Client: The target is the bacterial NIF system FeS cluster assembly NifU C-terminal domain-containing protein: MKVRTGNNQDPTTLWKHLEEIIKTHIRPLLQDHGGDIVIREIRKKDVRVALLGNCKGCPAAQITIEQTVQRILSEQMGNKIGKVILVNEIDPGILDFARQILNRNKIDR

The starting antibody Fv, numbered sequentially along each chain, is: VH: EVQLQQSGPELVKPGASVKISCKASGYTFKSGAFHWVKQSHGKSLEWVGYTGTVYGYTGYNQKFKSKATLTLDNSSRTAYMELRSLTSEDSAVYYCVRRVYGSLLWGIYYWGQGTTLTVSS VL: DIKMTQSPSSMYASLGERVTITCKASQGIGKFLSWFQQKPGKSPKTLIYRTSKLKDGVPSRFSGSGSGQDYSLTISSLEYEDMGIYYCLQDFLLPLTFGAGTKLELK

Predicted structure:
């Protein structure tokens, strides 16, 4: 699976490292359920990703996957990344609702 | 199945350092993370920190940041925890715990056999 | 830090009895909860991850449930080999934190 270019690409090292983690440790586990994930953009340290396939269009599943992807990428990259942000290529209203729910579930304010 | 083999028991004097090893087999070494857990006298479990297996980044529980150093040797598939400036409060069983990514990206934990550390004068 | 309050701290139960152990988190943890069993003299073993998913090889008499702050582990019919200490763990946020444990003893 090839990563689509966004408006802003980080230098090759961070992008390559994140792509390797996704390719080898995340994507196969999503594909077992008909889903996929791609990096859209890295702004500073924040990683913007999109869910594809069967995971698309279910806000509760998207929030859970965003949180588990955040846990995995943070675990493997430490402080080299900040937030993992789901950018949805579908209904903007669904994305706004998902963000609202995610903010309610965080410990930090 | 993931197998974790920890180094043997340690009996040391106060002020010394010890380095506990955890060798992984039976799985791709680069999947998941190595976590370390302290258990005092069969009681509460305390998370010490972790080392990610892909690039070796570490995170620490603030309580252990000045006590423990976590490292990873990819060539030997071995994670290490060094404990320094030992006191009797450090006497415990230390577990290596592997977090492996499972279905829908949830973490599944596999525990080593434990390493008993006794710090006595 | 997320505090995990586990209840009861110990209990006695008879063979065949239904047993329930609870963990309450100091905030919502999004089902990021695992259950472990530690038999005397042994290391902990994973029973359940993601609140309710049984690890392969774990008997079906074990089940987990919960959401938000409130989680439970149930043994539908207690057997001799179920004696030991049970722990919950949240892995929603660092530092990872465990419950204090529940010692389950056979009557």

Consultant: Every structure and every effect on binding discussed here is computed, not measured.

Client: The first design combines heavy-chain Y55G and Y101F. Y55 rests against target H17, I21 and M77, while Y101 contacts target H25 and I72 and hydrogen-bonds to E75 and Q76. How is it predicted to fare against the start?

Consultant: Far worse, with no reliable bound structure. Glycine removes a whole ring and phenylalanine a hydrogen-bonding hydroxyl, so either loss could be responsible.

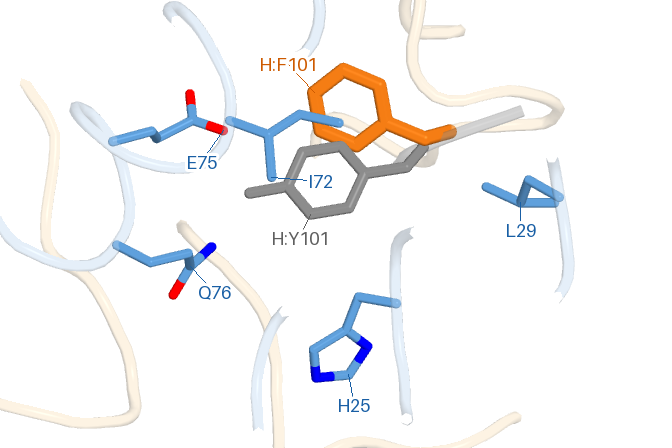
Heavy-chain Y101F is overlaid on the earlier pose, with the old side chain gray, the new one orange, and target H25, I72, E75 and Q76 blue. These views use one predicted model apiece and draw its polar contacts as dashes; the text counts only contacts that most of the models share.

Client: Heavy-chain L104, in CDR-H3, lies against target H33. Should L104R be avoided?

Consultant: Yes, predicted binding drops sharply, and no clear pose emerges. A long, charged side chain probably suits this spot less than a compact, nonpolar one.

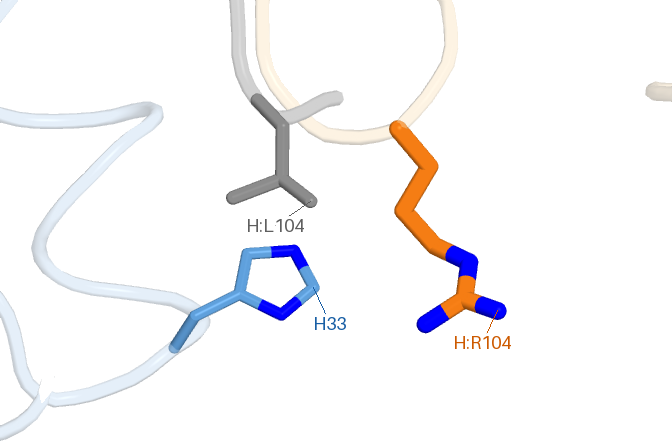
Heavy-chain L104R is overlaid on the earlier pose beside target H33.

Client: Light-chain D91, in CDR-L3, makes a backbone hydrogen bond to target R71. How should D91S rank?

Consultant: Far below the start in predicted binding, with no dependable pose. Serine has the same backbone, so that bond alone doesn't explain it. The negative charge near target R71 may matter.

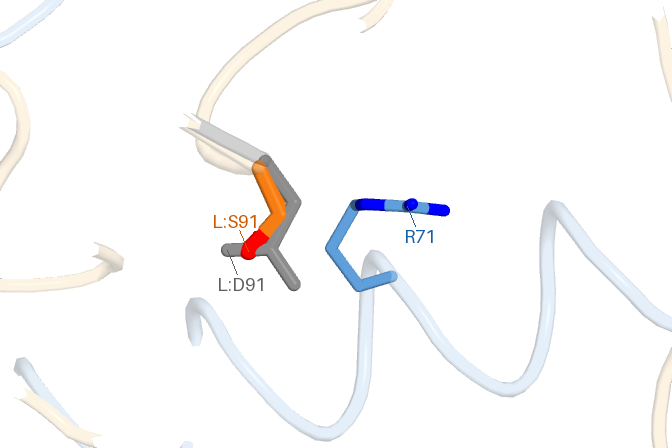
Light-chain D91S is overlaid on the earlier pose beside target R71.

Client: Heavy-chain Y57 touches target Q76, M77 and K80, and heavy-chain Y101 bonds to target E75 and Q76. How does Y57D with Y101Q fare?

Consultant: Much worse in the prediction, which cannot place the antibody reliably. Replacing two rings with smaller polar groups likely costs packing, though their effects can't be separated.

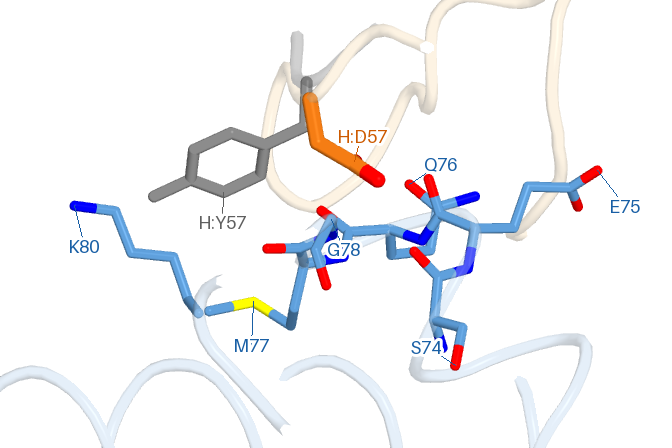
Heavy-chain Y57D is overlaid on the earlier pose near target Q76, M77 and K80.

Client: Should heavy-chain Y55N be avoided? It replaces only the CDR-H2 ring lying on target H17, I21 and M77.

Consultant: Yes, modelled binding falls steeply, leaving no trustworthy pose. Asparagine is probably too small and polar to cover that largely nonpolar patch.

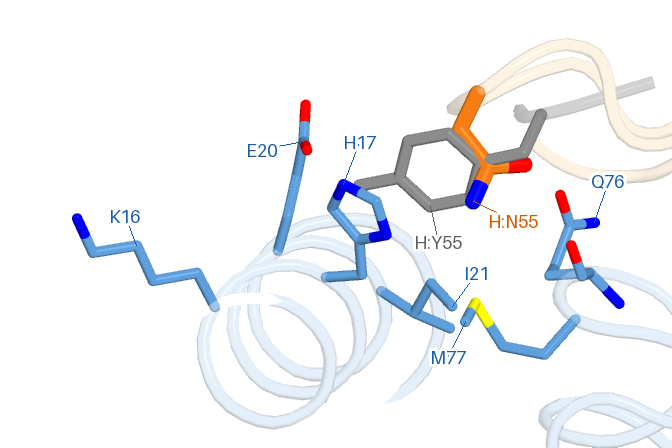
Heavy-chain Y55N is shown with target H17, I21 and M77.

Client: Where does heavy-chain Y57E with G102W rank? Y57 sits against target Q76, M77 and K80, while G102 only grazes target L29.

Consultant: Below the start, as computed. Heavy-chain E57 keeps those neighbours and adds a salt bridge to target K80, while the tryptophan still only grazes L29. The pose shifts, and heavy-chain G32 and Y101 lose hydrogen bonds to target Q76 and E75, respectively. Those losses may outweigh the gains.

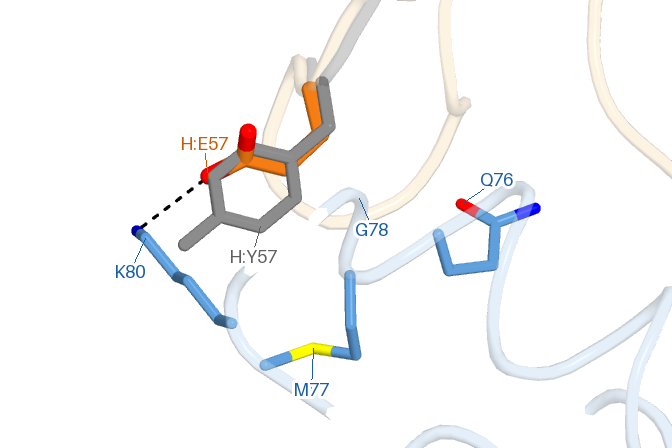
Heavy-chain Y57E is shown with target Q76, M77 and K80.

Client: Light-chain F92 just brushes target Q67 and R71. How does F92V fare?

Consultant: About equally in predicted binding, so the start is retained. Valine brushes the same residues, suggesting the ring adds little.

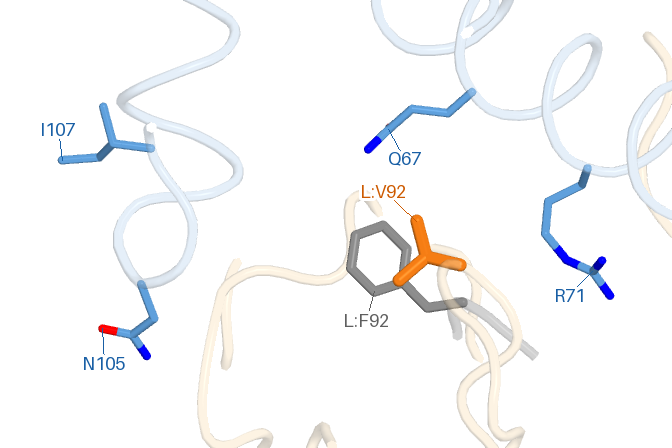
Light-chain F92V is shown with target Q67 and R71.

Client: Should heavy-chain Y101P with light-chain F92L be avoided? The tyrosine engages target H25, I72, E75 and Q76; the phenylalanine skims target Q67 and R71.

Consultant: Yes, expected binding drops greatly, with no credible pose. I suspect the proline, since light-chain position 92 tolerates valine, but this pair doesn't isolate it.

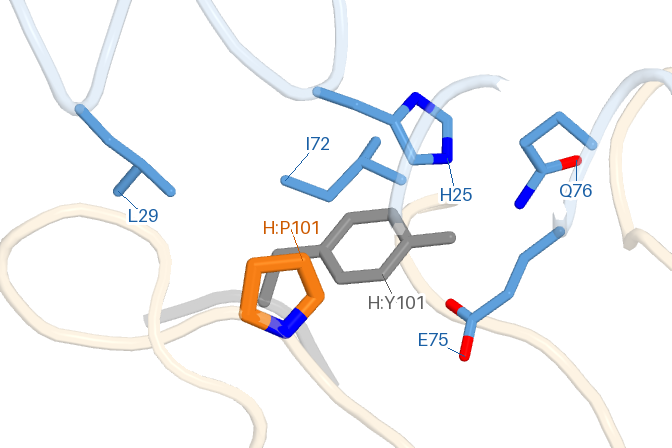
Heavy-chain Y101P is shown with target H25, I72, E75 and Q76.

Client: Heavy-chain T58, in CDR-H2, has no consistent target contact. How should T58P rank?

Consultant: Above the start in predicted binding, making it the best design so far, and T58P carries forward. Proline only grazes target G78. Elsewhere, heavy-chain R99 and light-chain L94 gain packing against target R71, while heavy-chain Y57 leaves target Q76. Proline restricts the backbone, so it may help by holding the loop in a favorable shape.

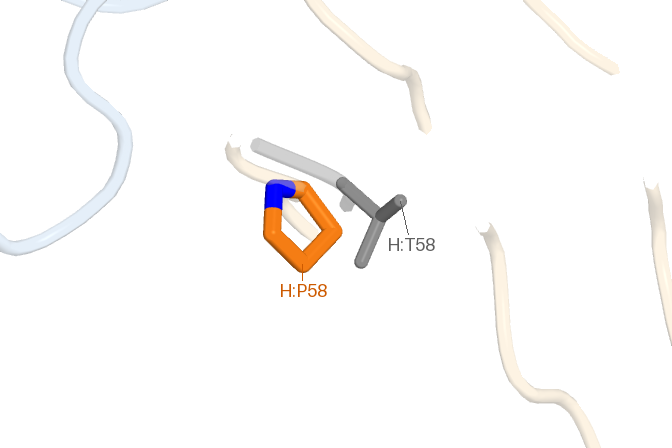
Heavy-chain T58P is shown with no target residue close enough to draw.

Client: On that background, how does heavy-chain Y55F with L105G fare? Y55 covers target H17, I21 and M77, and L105 nestles among target I26, L29, L30, T68 and I72.

Consultant: It is predicted to fare worse than the best design so far. Phenylalanine contacts target H17, E20 and I21, but glycine hardly reaches L29 and T68, and neighbouring CDR-H3 residues lose target H33. Removing leucine's hydrophobic bulk seems the likelier cause.

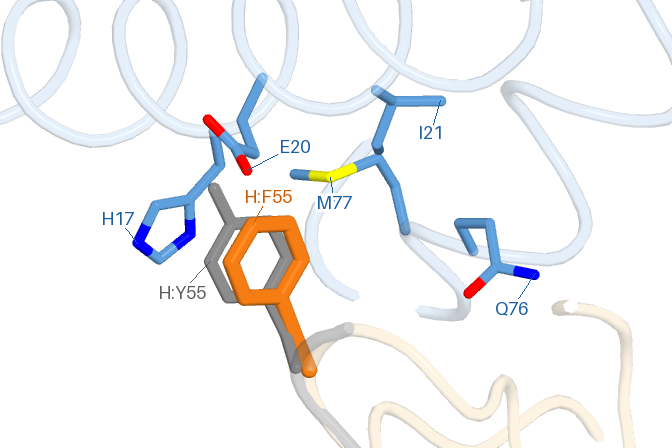
Heavy-chain Y55F is shown with target H17, E20 and I21.

Client: Should heavy-chain Y55R with light-chain D91N be avoided? These replace the ring on target H17, I21 and M77 and the aspartate whose backbone bonds to target R71.

Consultant: Yes, computed binding is far weaker, and the placement is uncertain. Putting charge on a largely nonpolar patch could hurt, as could removing it near target R71.

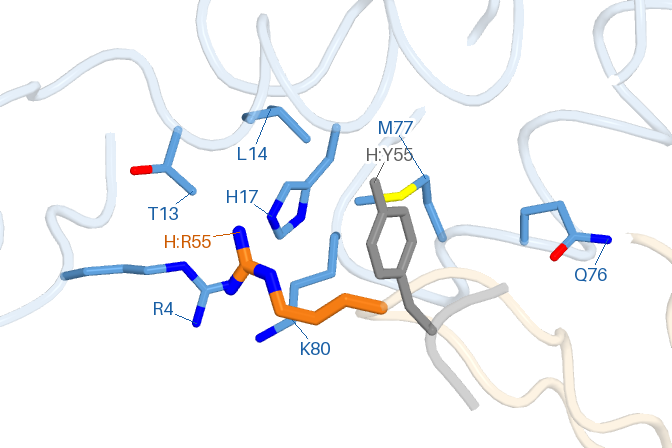
Heavy-chain Y55R is overlaid on the earlier pose near target H17, Q76 and M77.

Client: Starting from those same contacts, how should heavy-chain Y55F with light-chain D91S rank?

Consultant: Far below the best design so far in the prediction, without a reliable pose. Light-chain D91S is very damaging alone in the starting design, so it could account for this.

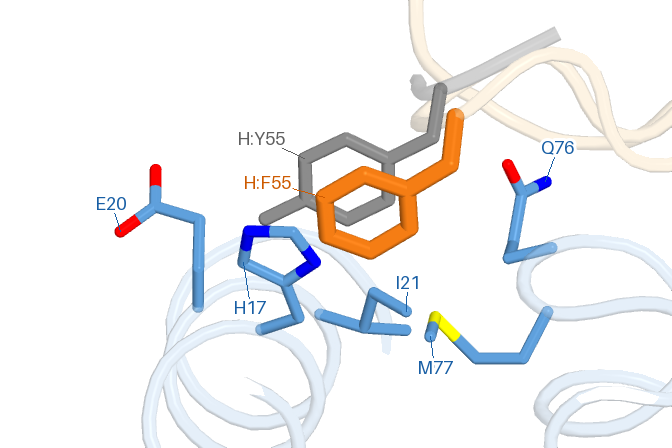
Heavy-chain Y55F is overlaid on the earlier pose near target H17, I21 and M77.

Client: How does heavy-chain Y101P fare alone, replacing the tyrosine that meets target H25, I72, E75 and Q76?

Consultant: Far worse in modelled binding. Proline makes no lasting contact, the pose shifts, and heavy-chain S103 and L104 lose target H33. It removes the ring and hydroxyl, and probably distorts CDR-H3 too.

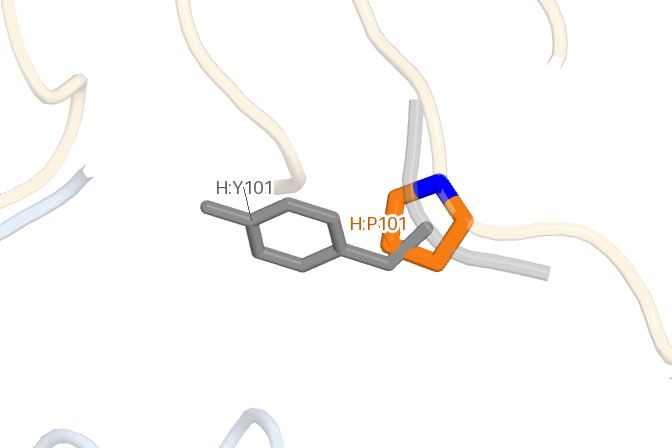
Heavy-chain Y101P is shown with the old binder overlaid on the new pose and no target residue close enough to draw.

Client: Heavy-chain R99 lies against target R71 and forms a salt bridge with E75; light-chain L94 also touches target R71. Should R99D with L94F be avoided?

Consultant: No, the pair boosts predicted binding, and both join heavy-chain T58P in the best design so far. Aspartate forms a salt bridge with target R71, despite sitting near the like-charged E75, and phenylalanine lies against that same arginine. Heavy-chain Y57 also gains a hydrogen bond to target H17, though some other contacts disappear. Better pairing with target R71 is a plausible reason, but neither substitution can be credited alone.

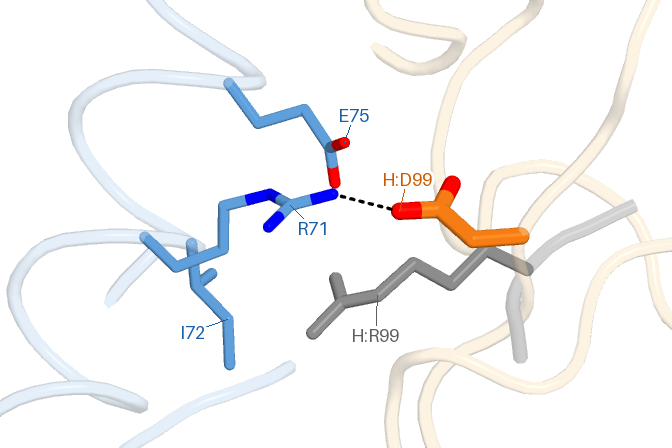
Heavy-chain R99D is shown with target R71, I72 and E75.

Client: Heavy-chain Y55 now touches target H17 and I21. Where does Y55F alone rank?

Consultant: About level with the best design so far in predicted binding, and it isn't kept. Phenylalanine retains both contacts and adds target E20. The ring apparently matters more than the hydroxyl, which points to the partner substitutions in the earlier Y55F pairs.

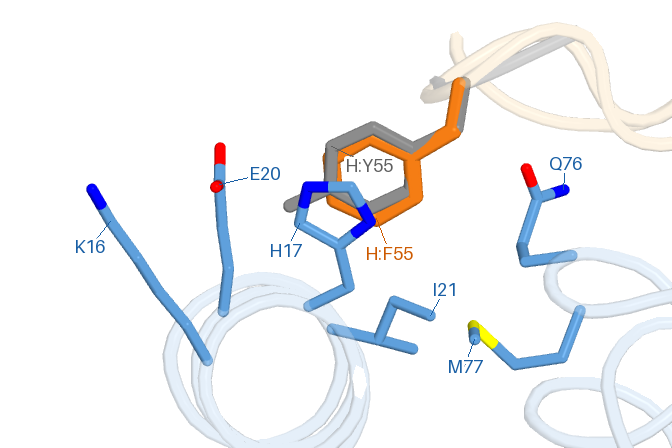
Heavy-chain Y55F is shown with target H17, E20 and I21.

Client: Heavy-chain G32 makes a backbone hydrogen bond to target Q76, and light-chain F32 rests on target Q67. How does G32D with F32W fare?

Consultant: Much worse, as modelled, with no convincing pose. Both add bulk, so either might crowd the interface, and aspartate might also disturb a backbone shape that needs glycine.

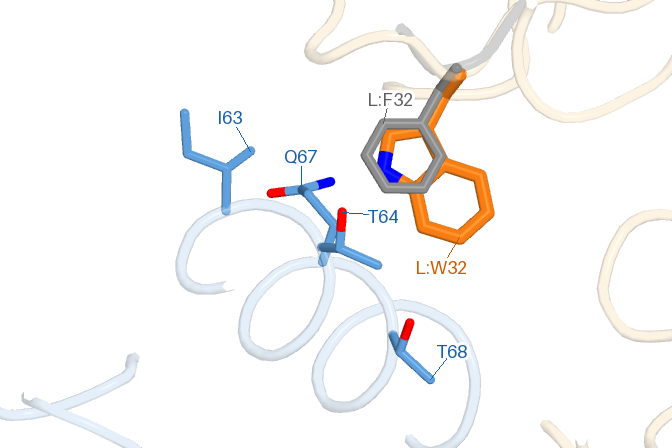
Light-chain F32W is overlaid on the earlier pose near target T64, Q67 and T68.

Client: Heavy-chain L104 now contacts target L29, H33 and T68, while light-chain F94 meets target R71. Should L104F with F94V be avoided?

Consultant: Yes, predicted binding drops. Heavy-chain F104 keeps only target H33, and light-chain V94 has no consistent contact. The rigid ring may fit less well than leucine, and valine seems too short to reach target R71.

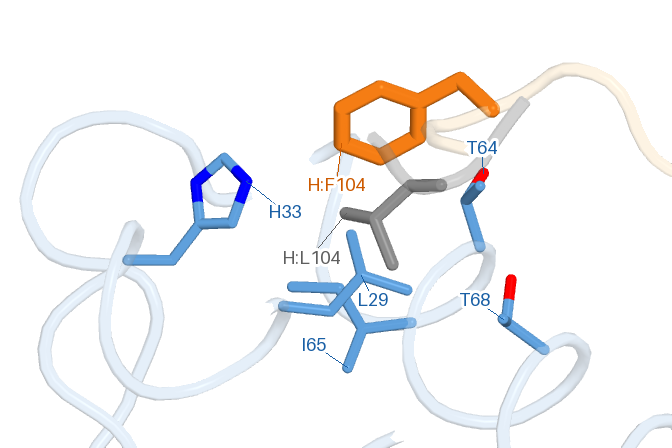
Heavy-chain L104F is shown with target L29, H33 and T68.

Client: How should heavy-chain H35L with V54I rank? H35 hydrogen-bonds to target E75, and V54 meets target Q76 through packing and a backbone hydrogen bond.

Consultant: About level in computed binding, so the best design so far stands. Leucine only skims target E75, while isoleucine keeps the Q76 contacts and adds H25. A few contacts elsewhere are lost. The extra packing may offset the losses, or neither substitution may matter much.

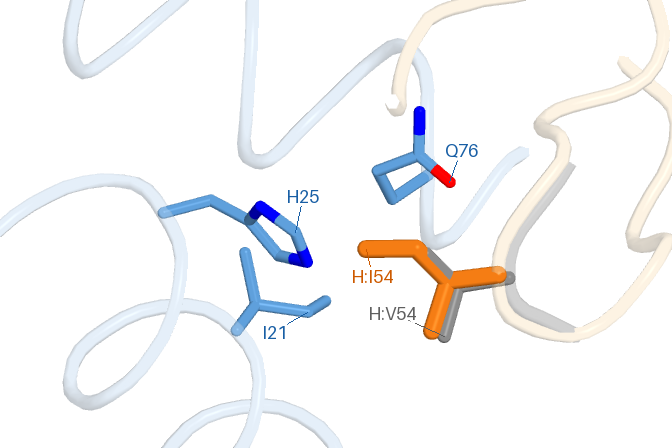
Heavy-chain V54I is shown with target I21, H25 and Q76.

Client: Which design is best overall?

Consultant: The one with heavy-chain T58P and R99D and light-chain L94F. It is predicted to bind better than the start, with moderate confidence in the modelled interface. Its sequence is: VH: EVQLQQSGPELVKPGASVKISCKASGYTFKSGAFHWVKQSHGKSLEWVGYTGTVYGYPGYNQKFKSKATLTLDNSSRTAYMELRSLTSEDSAVYYCVRDVYGSLLWGIYYWGQGTTLTVSS VL: DIKMTQSPSSMYASLGERVTITCKASQGIGKFLSWFQQKPGKSPKTLIYRTSKLKDGVPSRFSGSGSGQDYSLTISSLEYEDMGIYYCLQDFLFPLTFGAGTKLELK

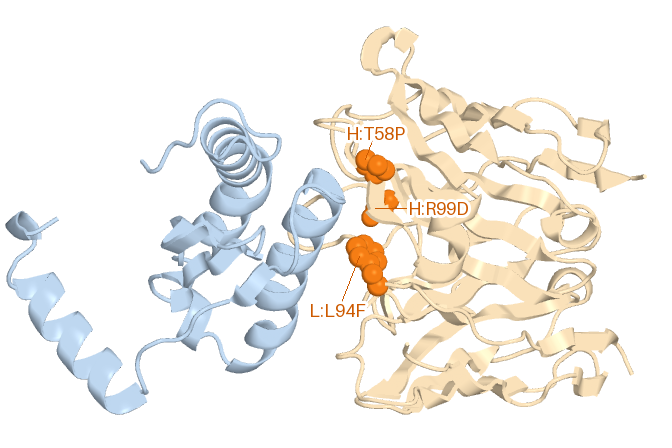
The final complex shows the target in pale blue and the binder in pale orange, with side chains that differ from the start as orange spheres.

Client: What does this target want from a binder?

Consultant: The predictions favor a grip on the target helix bearing R71, E75 and Q76. Around target R71, they prefer acidic heavy-chain D99 together with aromatic light-chain F94, with light-chain D91 retained. Heavy-chain Y101 supplies a ring and hydrogen bonds at target E75 and Q76, while the backbones of heavy-chain G32, T53 and V54 also hold Q76.

Elsewhere on the heavy chain, they favor tyrosine or phenylalanine at 55 against target H17 and I21, proline at 58, and leucine at 104 near target L29 and H33. Keeping heavy-chain Y57 and L105 looks prudent, though that rests on paired substitutions. Light-chain F92V is tolerated, as is heavy-chain H35L with V54I.

The predictions argue against heavy-chain Y55N, Y101P and L104R, light-chain D91S, and enlarging position 32 on both chains together. Overall, they favor keeping the nonpolar patches covered and placing negative charge beside target R71.